Target: Molecular chaperone DnaJ, from Acidobacteriota.

Target sequence: MAGLVPSTASDHRDPEALHVRAAELQSILETRLADVDRLGSELAMFTMSYRQRVGLLYEQLDELEREIAEAEHDVRAAREGGSASADRPPPARPEPLPRFTTDAVRKLFRDVAKAIHPDLAGDELARHRRHMLMVEANRAYAVGDEERLRAILEAWGRRLEPVQGEDSNATARIARRIQQLEEQITVADSELAALHDSPMWKLKAMVDEASGRGRDLVRDMVGRLKRDILVAHNRLDAIRSIR

Starting binder, a nanobody: QVQLVESGGGLVQAGDSLRLSCAASGRSFSNYVFAWFRQAPGKEREFVAAIMWPPDPTYYADSVRGRFTISKDNAKNTVNLRMNSLKSEDTAIYYCAAGNIFYTDNMSSPESYDYWGQGTQVTVSS

Structure prediction before any mutation:
């Protein structure tokens, strides 16, 4: 049966072409969402590993450098006739920043929390993504950043709205579905771009490139840091032995 | 107290080079990303360049890629921005910023940064 849509339909496109287009967009969207979830998970795993392997060693070295600076100060003070006080007044604890909230900020935060709550996610990767947005929302709320909260809600709201069917016009319904798919693809592409903008992504890319050349950059960093920690320990011991 | 202090701004002619410096003090900045932002009159603050602690990956806005170079001097605890082939559209107040890499989700977003300098003026005349 060779059914052509009559050319008298001036307001609508060929329904078969619209269905093909919708199917193409659905496939593109599924690929984009899979990439967002996969790359986001890979980045989260790398970040956790890097913090455990490298981040903690930097914190350890920083503490040693603080101790060395204190020990050097005490030796100088003792030689110049000053008292080497083991009891420096601790710095005052940083006061927690006062939370500034307005009714507008509180309402925006509630709207964000309702929209992106991780407990509503259908899978682990979507739940992780929603969790990261909630962390960002909590941070914005703590400082009263109304613009940031509004941006989160706006971007998320576009993803959650269901396709509304108009029962009497299947062509209008499929056209609306196409528009929704295009919007969802745009949001997904924005999420991929944001992922690539993160500092940890840049670091991971460098590590992965080096791995392709047979070099383990993280292992090299760990080795360097462990040597620096050992040197710092020995320096601290030498300064303290002067006493 | 934590301080970021920019220096090196000034008035230059188009095509000239200029070097900005950001001195960081008051804490260790291990595990931090440092960035330069700029703000022209009547415009929003714009990302320019960023550098992380070793292995020192760098990132640049498209408008400055190939002309600007961000670098660190670990001994002096400074971050530098070498600006070559300056154009009139580079005229702005340049700000140094620092953010913890584990909590920074977008290097291009000013909200990702915990510490800010006071800024230094760069003016490029034609």
């Amino acid at each position: 049966m060779a059914g052509l849509v009559p050319s008298t339909a001036s307001d609508h496109r060929d329904p078969e072409a619209l269905h093909v287009r919708a199917a193409e967009l659905q496939s593109i969207l599924e690929t984009r969402l899979a990439d967002v979830d996969r790359l986001g998970s890979e980045l989260a795993m790398f970040t956790m590993s890097y913090r455990q392997r490298v981040g903690l060693l930097y914190e350890q070295l920083d503490e040693l450098e603080r101790e060395i600076a204190e020990a050097e100060h005490d030796v100088r003070a003792a030689r110049e006739g000053g008292s080497a006080s083991a009891d420096r007044p601790p710095p005052a604890r940083p006061e927690p920043l006062p939370r500034f909230t307005t009714d507008a900020v509180r309402k925006l935060f509630r709207d964000v929390a309702k929209a992106i709550h991780p407990d509503l996610a259908g899978d682990e990767l979507a739940r992780h993504r929603r969790h990261m947005l909630m962390v960002e929302a909590n941070r914005a709320y703590a400082v009263g950043d109304e613009e940031r909260l509004r941006a989160i809600l706006e971007a998320w709201g576009r993803r959650l709205e269901p396709v509304q069917g108009e029962d009497s016009n299947a062509t209008a319904r499929i056209a609306r579905r196409i528009q929704q798919l295009e919007e969802q693809i745009t949001v997904a592409d924005s999420e991929l771009a944001a992922l690539h903008d993160s500092p940890m992504w840049k670091l991971k890319a460098m590590v992965d490139e080096a791995s392709g050349r047979g070099r383990d950059l993280v292992r090299d960093m760990v080795g360097r840091l462990k040597r620096d920690i050992l040197v710092a320990h020995n320096r601290l011991d030498a300064i303290r032995s002067i006493r | 107290q934590v301080q970021l202090v920019e220096s090196g701004g000034g008035l230059v002619q188009a095509g000239d080079s200029l070097r900005l410096s950001c001195a960081a003090s008051g804490r260790s900045f291990s595990n931090y990303v440092f960035a330069w932002f700029r703000q022209a009159p009547g415009k929003e603050r714009e990302f320019v360049a960023a550098i992380m602690w070793p292995p020192d990956p760098t990132y640049y806005a498209d408008s400055v890629r190939g002309r600007f170079t961000i670098s660190k001097d670990n001994a002096k605890n400074t971050v530098n921005l070498r600006m070559n082939s300056l154009k009139s559209e580079d005229t702005a107040i340049y700000y140094c910023a620092a953010g913890n890499i584990f909590y920074t989700d977008n290097m291009s977003s000013p909200e990702s940064y915990d510490y800010w300098g006071q800024g230094t003026q760069v003016t490029v005349s034609s």

The complexes and binding effects described here are all computed from structural models; none has been measured. Residues are numbered sequentially along each chain.

## S28T/S30G

This CDR1 variant is predicted to bind better than the starting design and becomes the incumbent. S28 packs against the target's D62 and hydrogen-bonds to it. T28 keeps both contacts, adds a backbone hydrogen bond to D62 and reaches target L61. G30 gives up the serine's hydrogen bond to D62 and most of its contact with target Y58, while the binder's N31 gains a hydrogen bond to the backbone of target G55. Threonine's extra methyl group may suit L61, but the two substitutions are not separated.

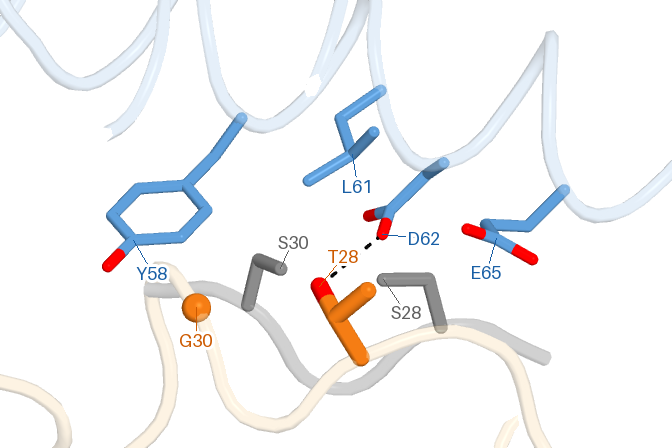
S28T/S30G in close-up, with the old side chains gray, the new ones orange and target residues Y58, L61, D62 and E65 blue. Each close-up shows one of several predicted models, with close polar atoms joined by dashes; the text follows the consensus of the predictions, so the two can differ.

## N31K/Y103L

Pairing a CDR1 substitution with one in CDR3, this variant is predicted to bind far worse, so the incumbent stays. In the incumbent, N31 hydrogen-bonds to the backbone of target G55 and packs on target Y58, whereas Y103 only skirts target R51. The variant's model is too uncertain to show what K31 or L103 touches. A long, charged lysine may be a poor stand-in for the compact, neutral asparagine.

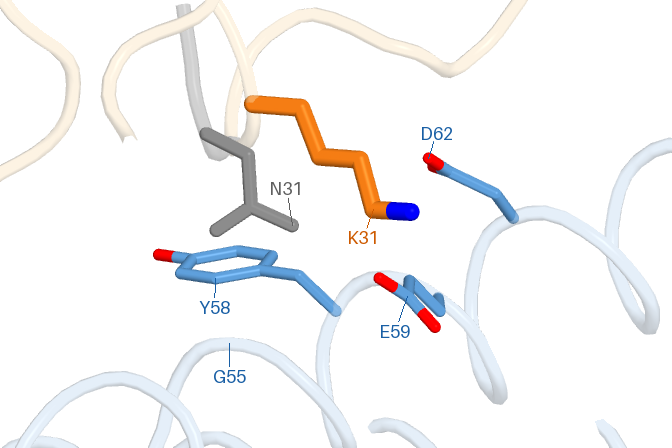
N31K laid onto the earlier design's pose, with target residues G55, Y58, E59 and D62.

## G30L/P54I

The predicted effect of this CDR1 and CDR2 pair is negative, and the incumbent is kept. L30 sits at the edge of target L61 and loses its slight contact with Y58. I54 still packs on target M221 but no longer on Y58. The binder shifts, and N31 loses its hydrogen bond to the backbone of G55. The added hydrophobic bulk perhaps fails to repay that lost polar contact.

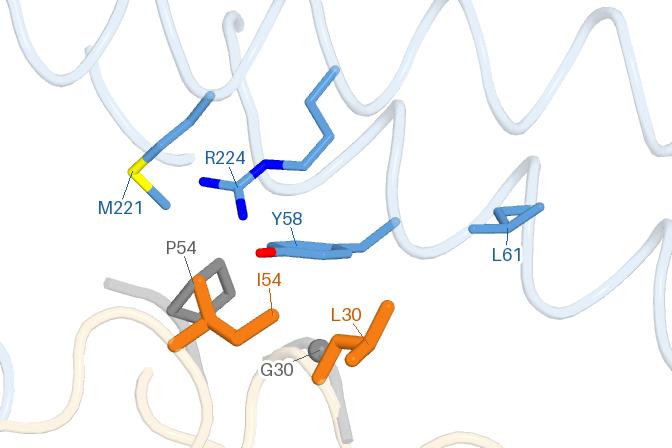
G30L and P54I beside target residues Y58, L61, M221 and R224.

## R27Y/P55T

Here the substitutions in CDR1 and CDR2 are predicted to be harmless: binding is about level with the incumbent, which is retained. R27 lies loosely near target D62, while Y27 packs on target R66. At position 55, proline packs on target L203, M206, L217 and M221; threonine keeps all but L217. The binder also shifts. Threonine is still small and partly hydrophobic, which may be why so little changes.

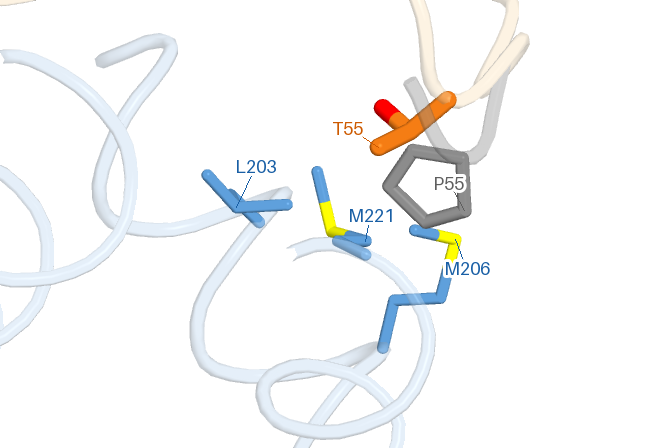
P55T beside target residues L203, M206 and M221.

## P55S/M107R

This variant, altered in CDR2 and CDR3, is predicted to bind far worse and is not carried forward. The incumbent's P55 packs on target L203, M206, L217 and M221, and its M107 packs on target P199 and K202. No dependable placement emerges for S55 or R107, so their new contacts are unknown. One possible problem is R107's positive charge, which would sit near the likewise positive K202.

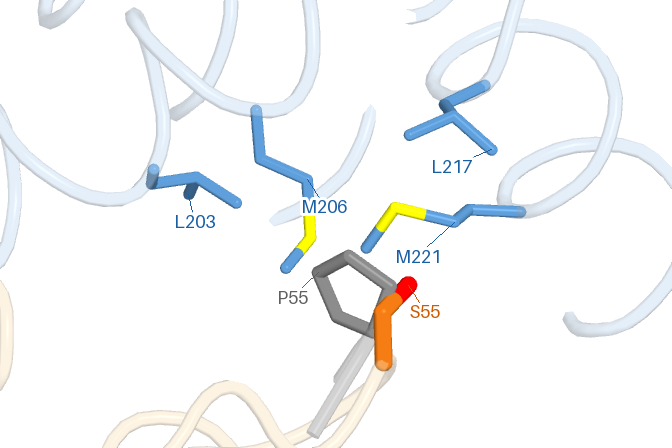
P55S laid onto the earlier design's pose, with target residues L203, M206, L217 and M221.

## Y59D/I101Y

Together, these CDR2 and CDR3 substitutions are predicted to diminish binding, leaving the incumbent in place. Yet the contacts look richer. D59 still packs on target K202 and adds a salt bridge to it. Y101 keeps the isoleucine's packing on target P199 and M200, and also packs on and hydrogen-bonds to target Y50. Nothing in these contacts explains the weaker prediction.

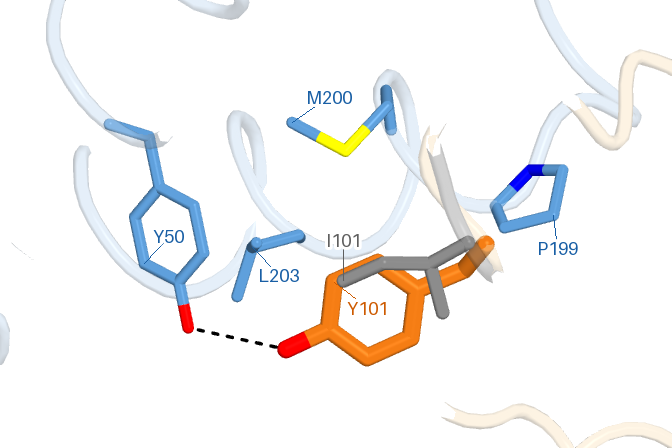
I101Y beside target residues Y50, P199, M200 and L203.

## P55F/D105Y

This CDR2 and CDR3 pair is predicted to boost binding, and the variant becomes the new incumbent. F55 packs on the same four target residues as P55: L203, M206, L217 and M221. Y105, like D105, stays at the margin of target A194, D197 and S198, now also nearing P199. The binder shifts slightly in the model. Phenylalanine's larger hydrophobic surface probably suits the leucines and methionines, though D105Y may contribute too.

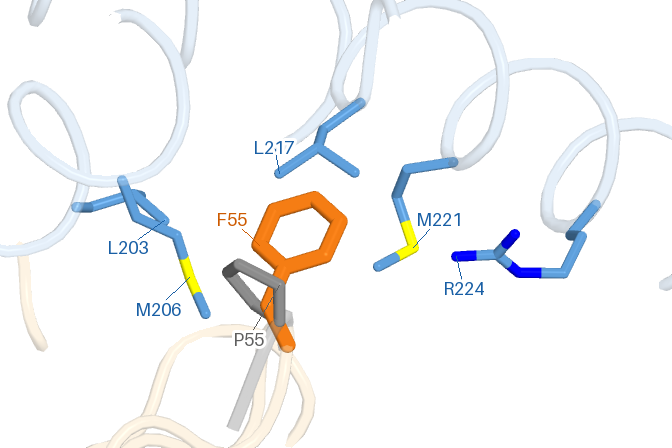
P55F beside target residues L203, M206, L217, M221 and R224.

## N100F/S108N

Both substitutions fall in CDR3, and the variant is predicted to bind worse than the incumbent, which remains. N100 only grazes target P98, while F100 packs on target L97 and P98. N108 stays near target D197, as S108 does. Elsewhere, V33 gains packing on target P199 and P54 gains it on L203 and M221, but F102 loses target G55. The contacts give no clear reason for the decline.

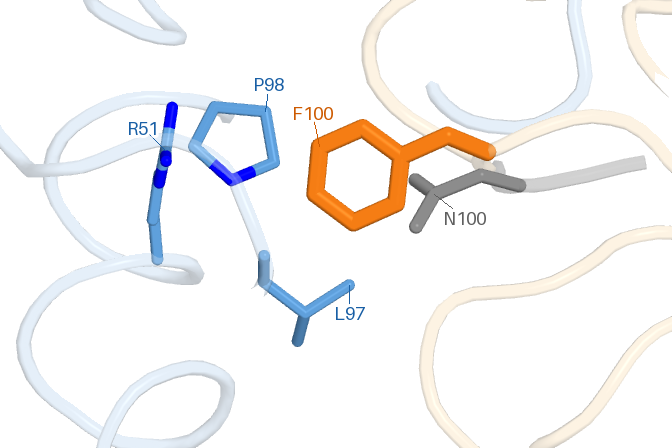
N100F beside target residues R51, L97 and P98.

## F55Y/Y103N

With one substitution in CDR2 and one in CDR3, this variant is predicted to bind worse; the incumbent stands. Y55 hydrogen-bonds to target R224 and to the backbone of L217, and keeps packing on M206, L217 and M221, but loses L203. N103 merely approaches target P98, where Y103 packs. V33 gains packing on P199 and I101 on Y50. Tyrosine's polar hydroxyl may fit this hydrophobic patch less well than plain phenylalanine.

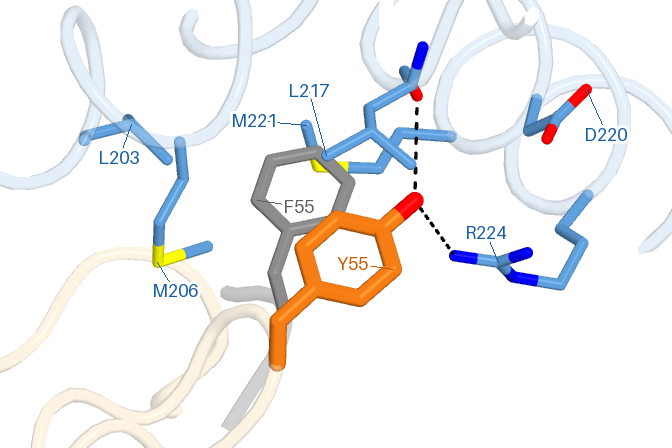
F55Y beside target residues L203, M206, L217, D220, M221 and R224.

## F55G/M107F

The predicted effect is again negative for this CDR2 and CDR3 pair, and the incumbent is unchanged. G55 retains only a marginal contact with target M206 in place of the phenylalanine's four packing partners. F107 loses M107's packing on target P199 and sits loosely near D197 and K202. R27's salt bridge with D62 and I101's packing on P199 also disappear. Having no side chain, glycine probably leaves the hydrophobic patch uncovered.

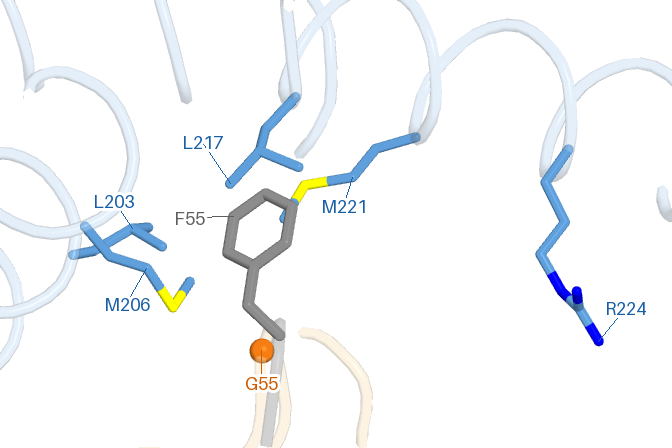
F55G beside target residues L203, M206, L217, M221 and R224.

## G30Y/V33F

These two CDR1 substitutions are predicted to be harmful in combination, so the incumbent is kept. Y30 packs on target Y58, L61 and L225 and hydrogen-bonds to D228, where G30 hardly meets Y58. F33 packs on target P199, which V33 only approaches. The one listed loss is F102's packing on target G55. That seems too little to account for the result.

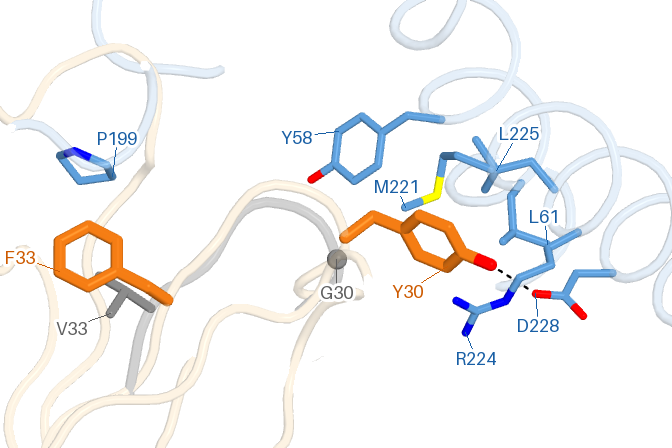
G30Y and V33F beside target residues Y58, L61, P199, M221, R224, L225 and D228.

## N31Q/S112R

This variant, changed in CDR1 and CDR3, is predicted to bind worse and is set aside. Q31 still packs on target Y58 but loses the hydrogen bond to the backbone of G55. Neither S112 nor R112 has a steady target contact. T28 loses a hydrogen bond to D62 and F102 its packing on G55, while Q1 gains packing on target R93 and V33 on P199. Glutamine has asparagine's amide on a longer chain, and that length may cost the bond to G55.

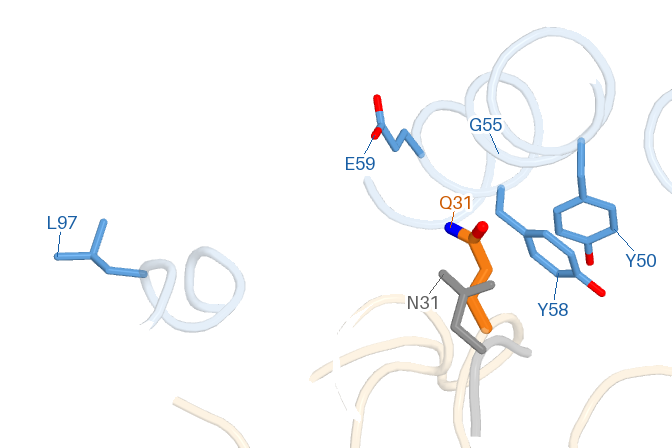
N31Q beside target residues Y50, G55, Y58, E59 and L97.

## T28K/N100S

Swapping one residue in CDR1 and one in CDR3 is predicted to diminish binding, and the incumbent holds. T28 packs on target D62 and hydrogen-bonds to it through both side chain and backbone; K28 only hovers near D62 and E65. S100 loses even N100's marginal contact with P98. As the binder shifts, N31 gains a hydrogen bond to Y50 and P54 packs on L203 and M221, but F102 loses G55. Opposite charge alone may not replace threonine's close contacts.

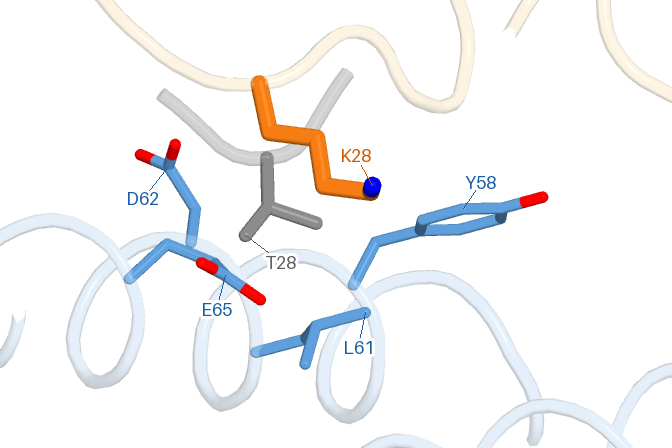
T28K beside target residues Y58, L61, D62 and E65.

## P54I/T104I

This CDR2 and CDR3 variant is predicted to bind better and takes over as the incumbent. P54 lies only loosely near target Y50, L203 and M221, while I54 packs on Y58 and M221. I104 packs on target P199, as T104 does. The binder shifts, R27 gains a salt bridge with target E59, V33 packs on P199, and T28 loses a hydrogen bond to D62. Isoleucine's larger hydrophobic side chain probably suits M221, but the share due to each substitution is unresolved.

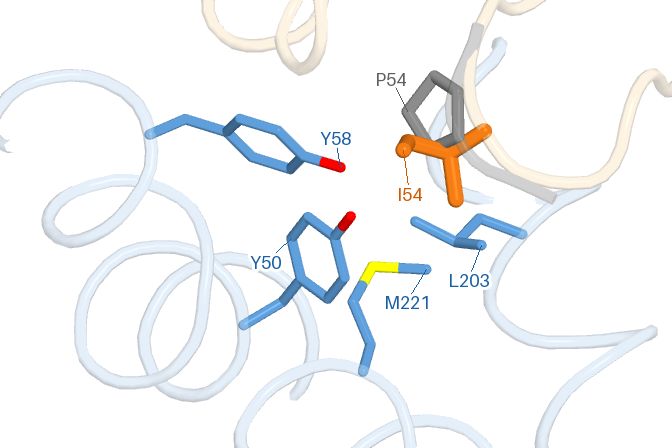
P54I beside target residues Y50, Y58, L203 and M221.

## Y59I/Y105W

For this CDR2 and CDR3 pair, predicted binding is essentially unchanged, and the incumbent stays. I59 packs on target K202 just as Y59 does. Y105 hydrogen-bonds to target D145 and packs on R148; W105 gives up both and lies loosely near A194, D197 and S198. The binder shifts, T28 regains a hydrogen bond to D62 and packs on E65, and M52 loses L203. These gains and losses may roughly cancel.

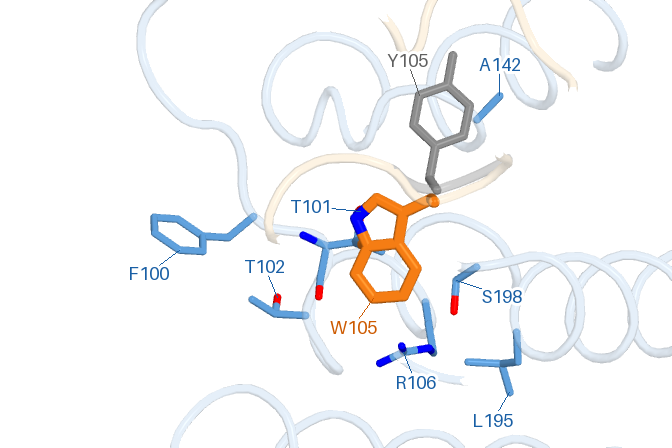
Y105W beside target residues F100, T101, T102, R106, A142, L195 and S198.

## Y103R/I104S

Two neighboring CDR3 substitutions leave predicted binding about where it was, so the incumbent is retained. Y103 packs on target R139, whereas R103 packs on target P98 and F100. S104 keeps the packing on P199. With a shift of the binder, P57 gains K202 and Y59 gains D197, but V33 loses P199. Arginine may turn from R139 because both carry positive charge, finding other partners instead.

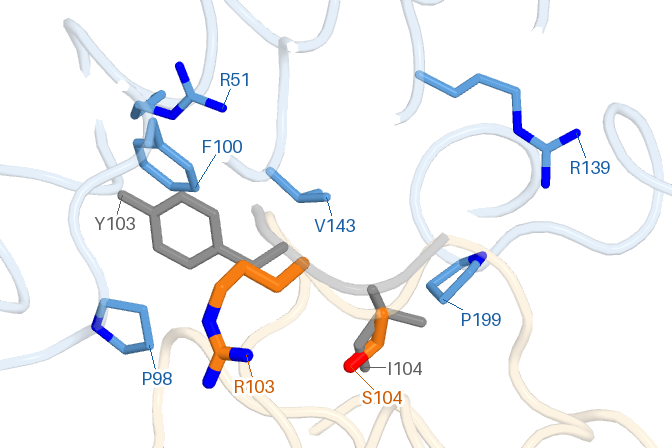
Y103R and I104S beside target residues R51, P98, F100, R139, V143 and P199.

## I54R/Y105T

This CDR2 and CDR3 variant is predicted to bind far worse, and the incumbent remains. R54 packs on target Y58 and hydrogen-bonds to it, but loses M221. T105 gives up Y105's hydrogen bond to D145 and packing on R148, keeping only loose contact with A194 and S198. The binder shifts, M52 gains K202, and R27 loses its salt bridge with E59. A charged arginine is probably a poor replacement for isoleucine beside M221.

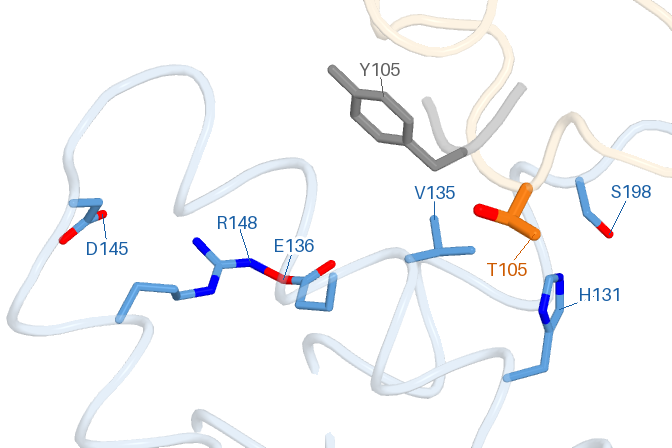
Y105T beside target residues H131, V135, E136, D145, R148 and S198.

## The overall best

The best design is the P54I/T104I variant, which also carries T28, G30, F55 and Y105. It is predicted to bind far better than the starting design, although its modelled interface is only moderately certain.

Final binder sequence: QVQLVESGGGLVQAGDSLRLSCAASGRTFGNYVFAWFRQAPGKEREFVAAIMWIFDPTYYADSVRGRFTISKDNAKNTVNLRMNSLKSEDTAIYYCAAGNIFYIYNMSSPESYDYWGQGTQVTVSS

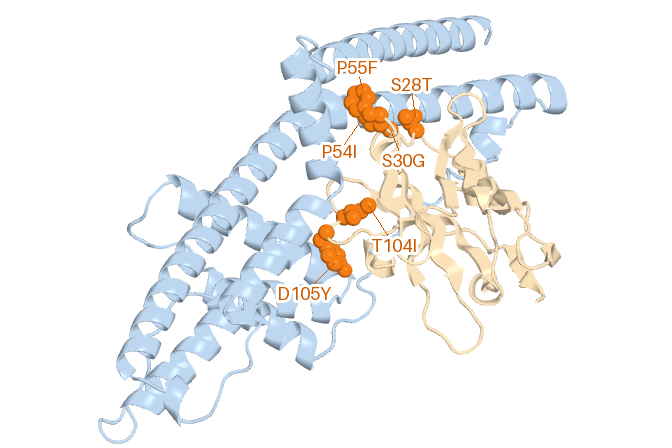
The whole final complex, with the target pale blue, the binder pale orange and the side chains that differ from the start as orange spheres.

## What this target wants from a binder

The predictions favor a hydrophobic center in CDR2. Position 55 faces target L203, M206, L217 and M221, and phenylalanine is the best choice tried; the tyrosine, glycine and serine variants all fare worse, each alongside a second substitution. Position 54 favors isoleucine beside Y58 and M221, though only in the later background, and the variant with arginine there does badly.

In CDR1, the predictions favor small residues that fit closely: threonine at 28 against D62, glycine at 30, and asparagine at 31 to hydrogen-bond with the backbone of G55. Every variant with a larger side chain at these positions after the first round is predicted to be worse, even when it adds contacts. R27 can pair with the acidic E59 and D62, but R27Y appears in a neutral variant, so its value is uncertain.

In CDR3, F102 packs on Y50, R51 and M200 and is never varied. M107 packs on P199, and both variants that replace it lose ground. Position 104 tolerates serine as well as isoleucine, and position 105 accepts tyrosine or tryptophan, although the tyrosine alone reaches D145 and R148.

What to avoid is polar or missing side chains at the L203/M206/M221 patch, and extra bulk in CDR1. New contacts alone are a weak guide: several variants gain them and are still predicted to bind worse. Because substitutions are always tried in pairs, each of these lessons would need a single-substitution test.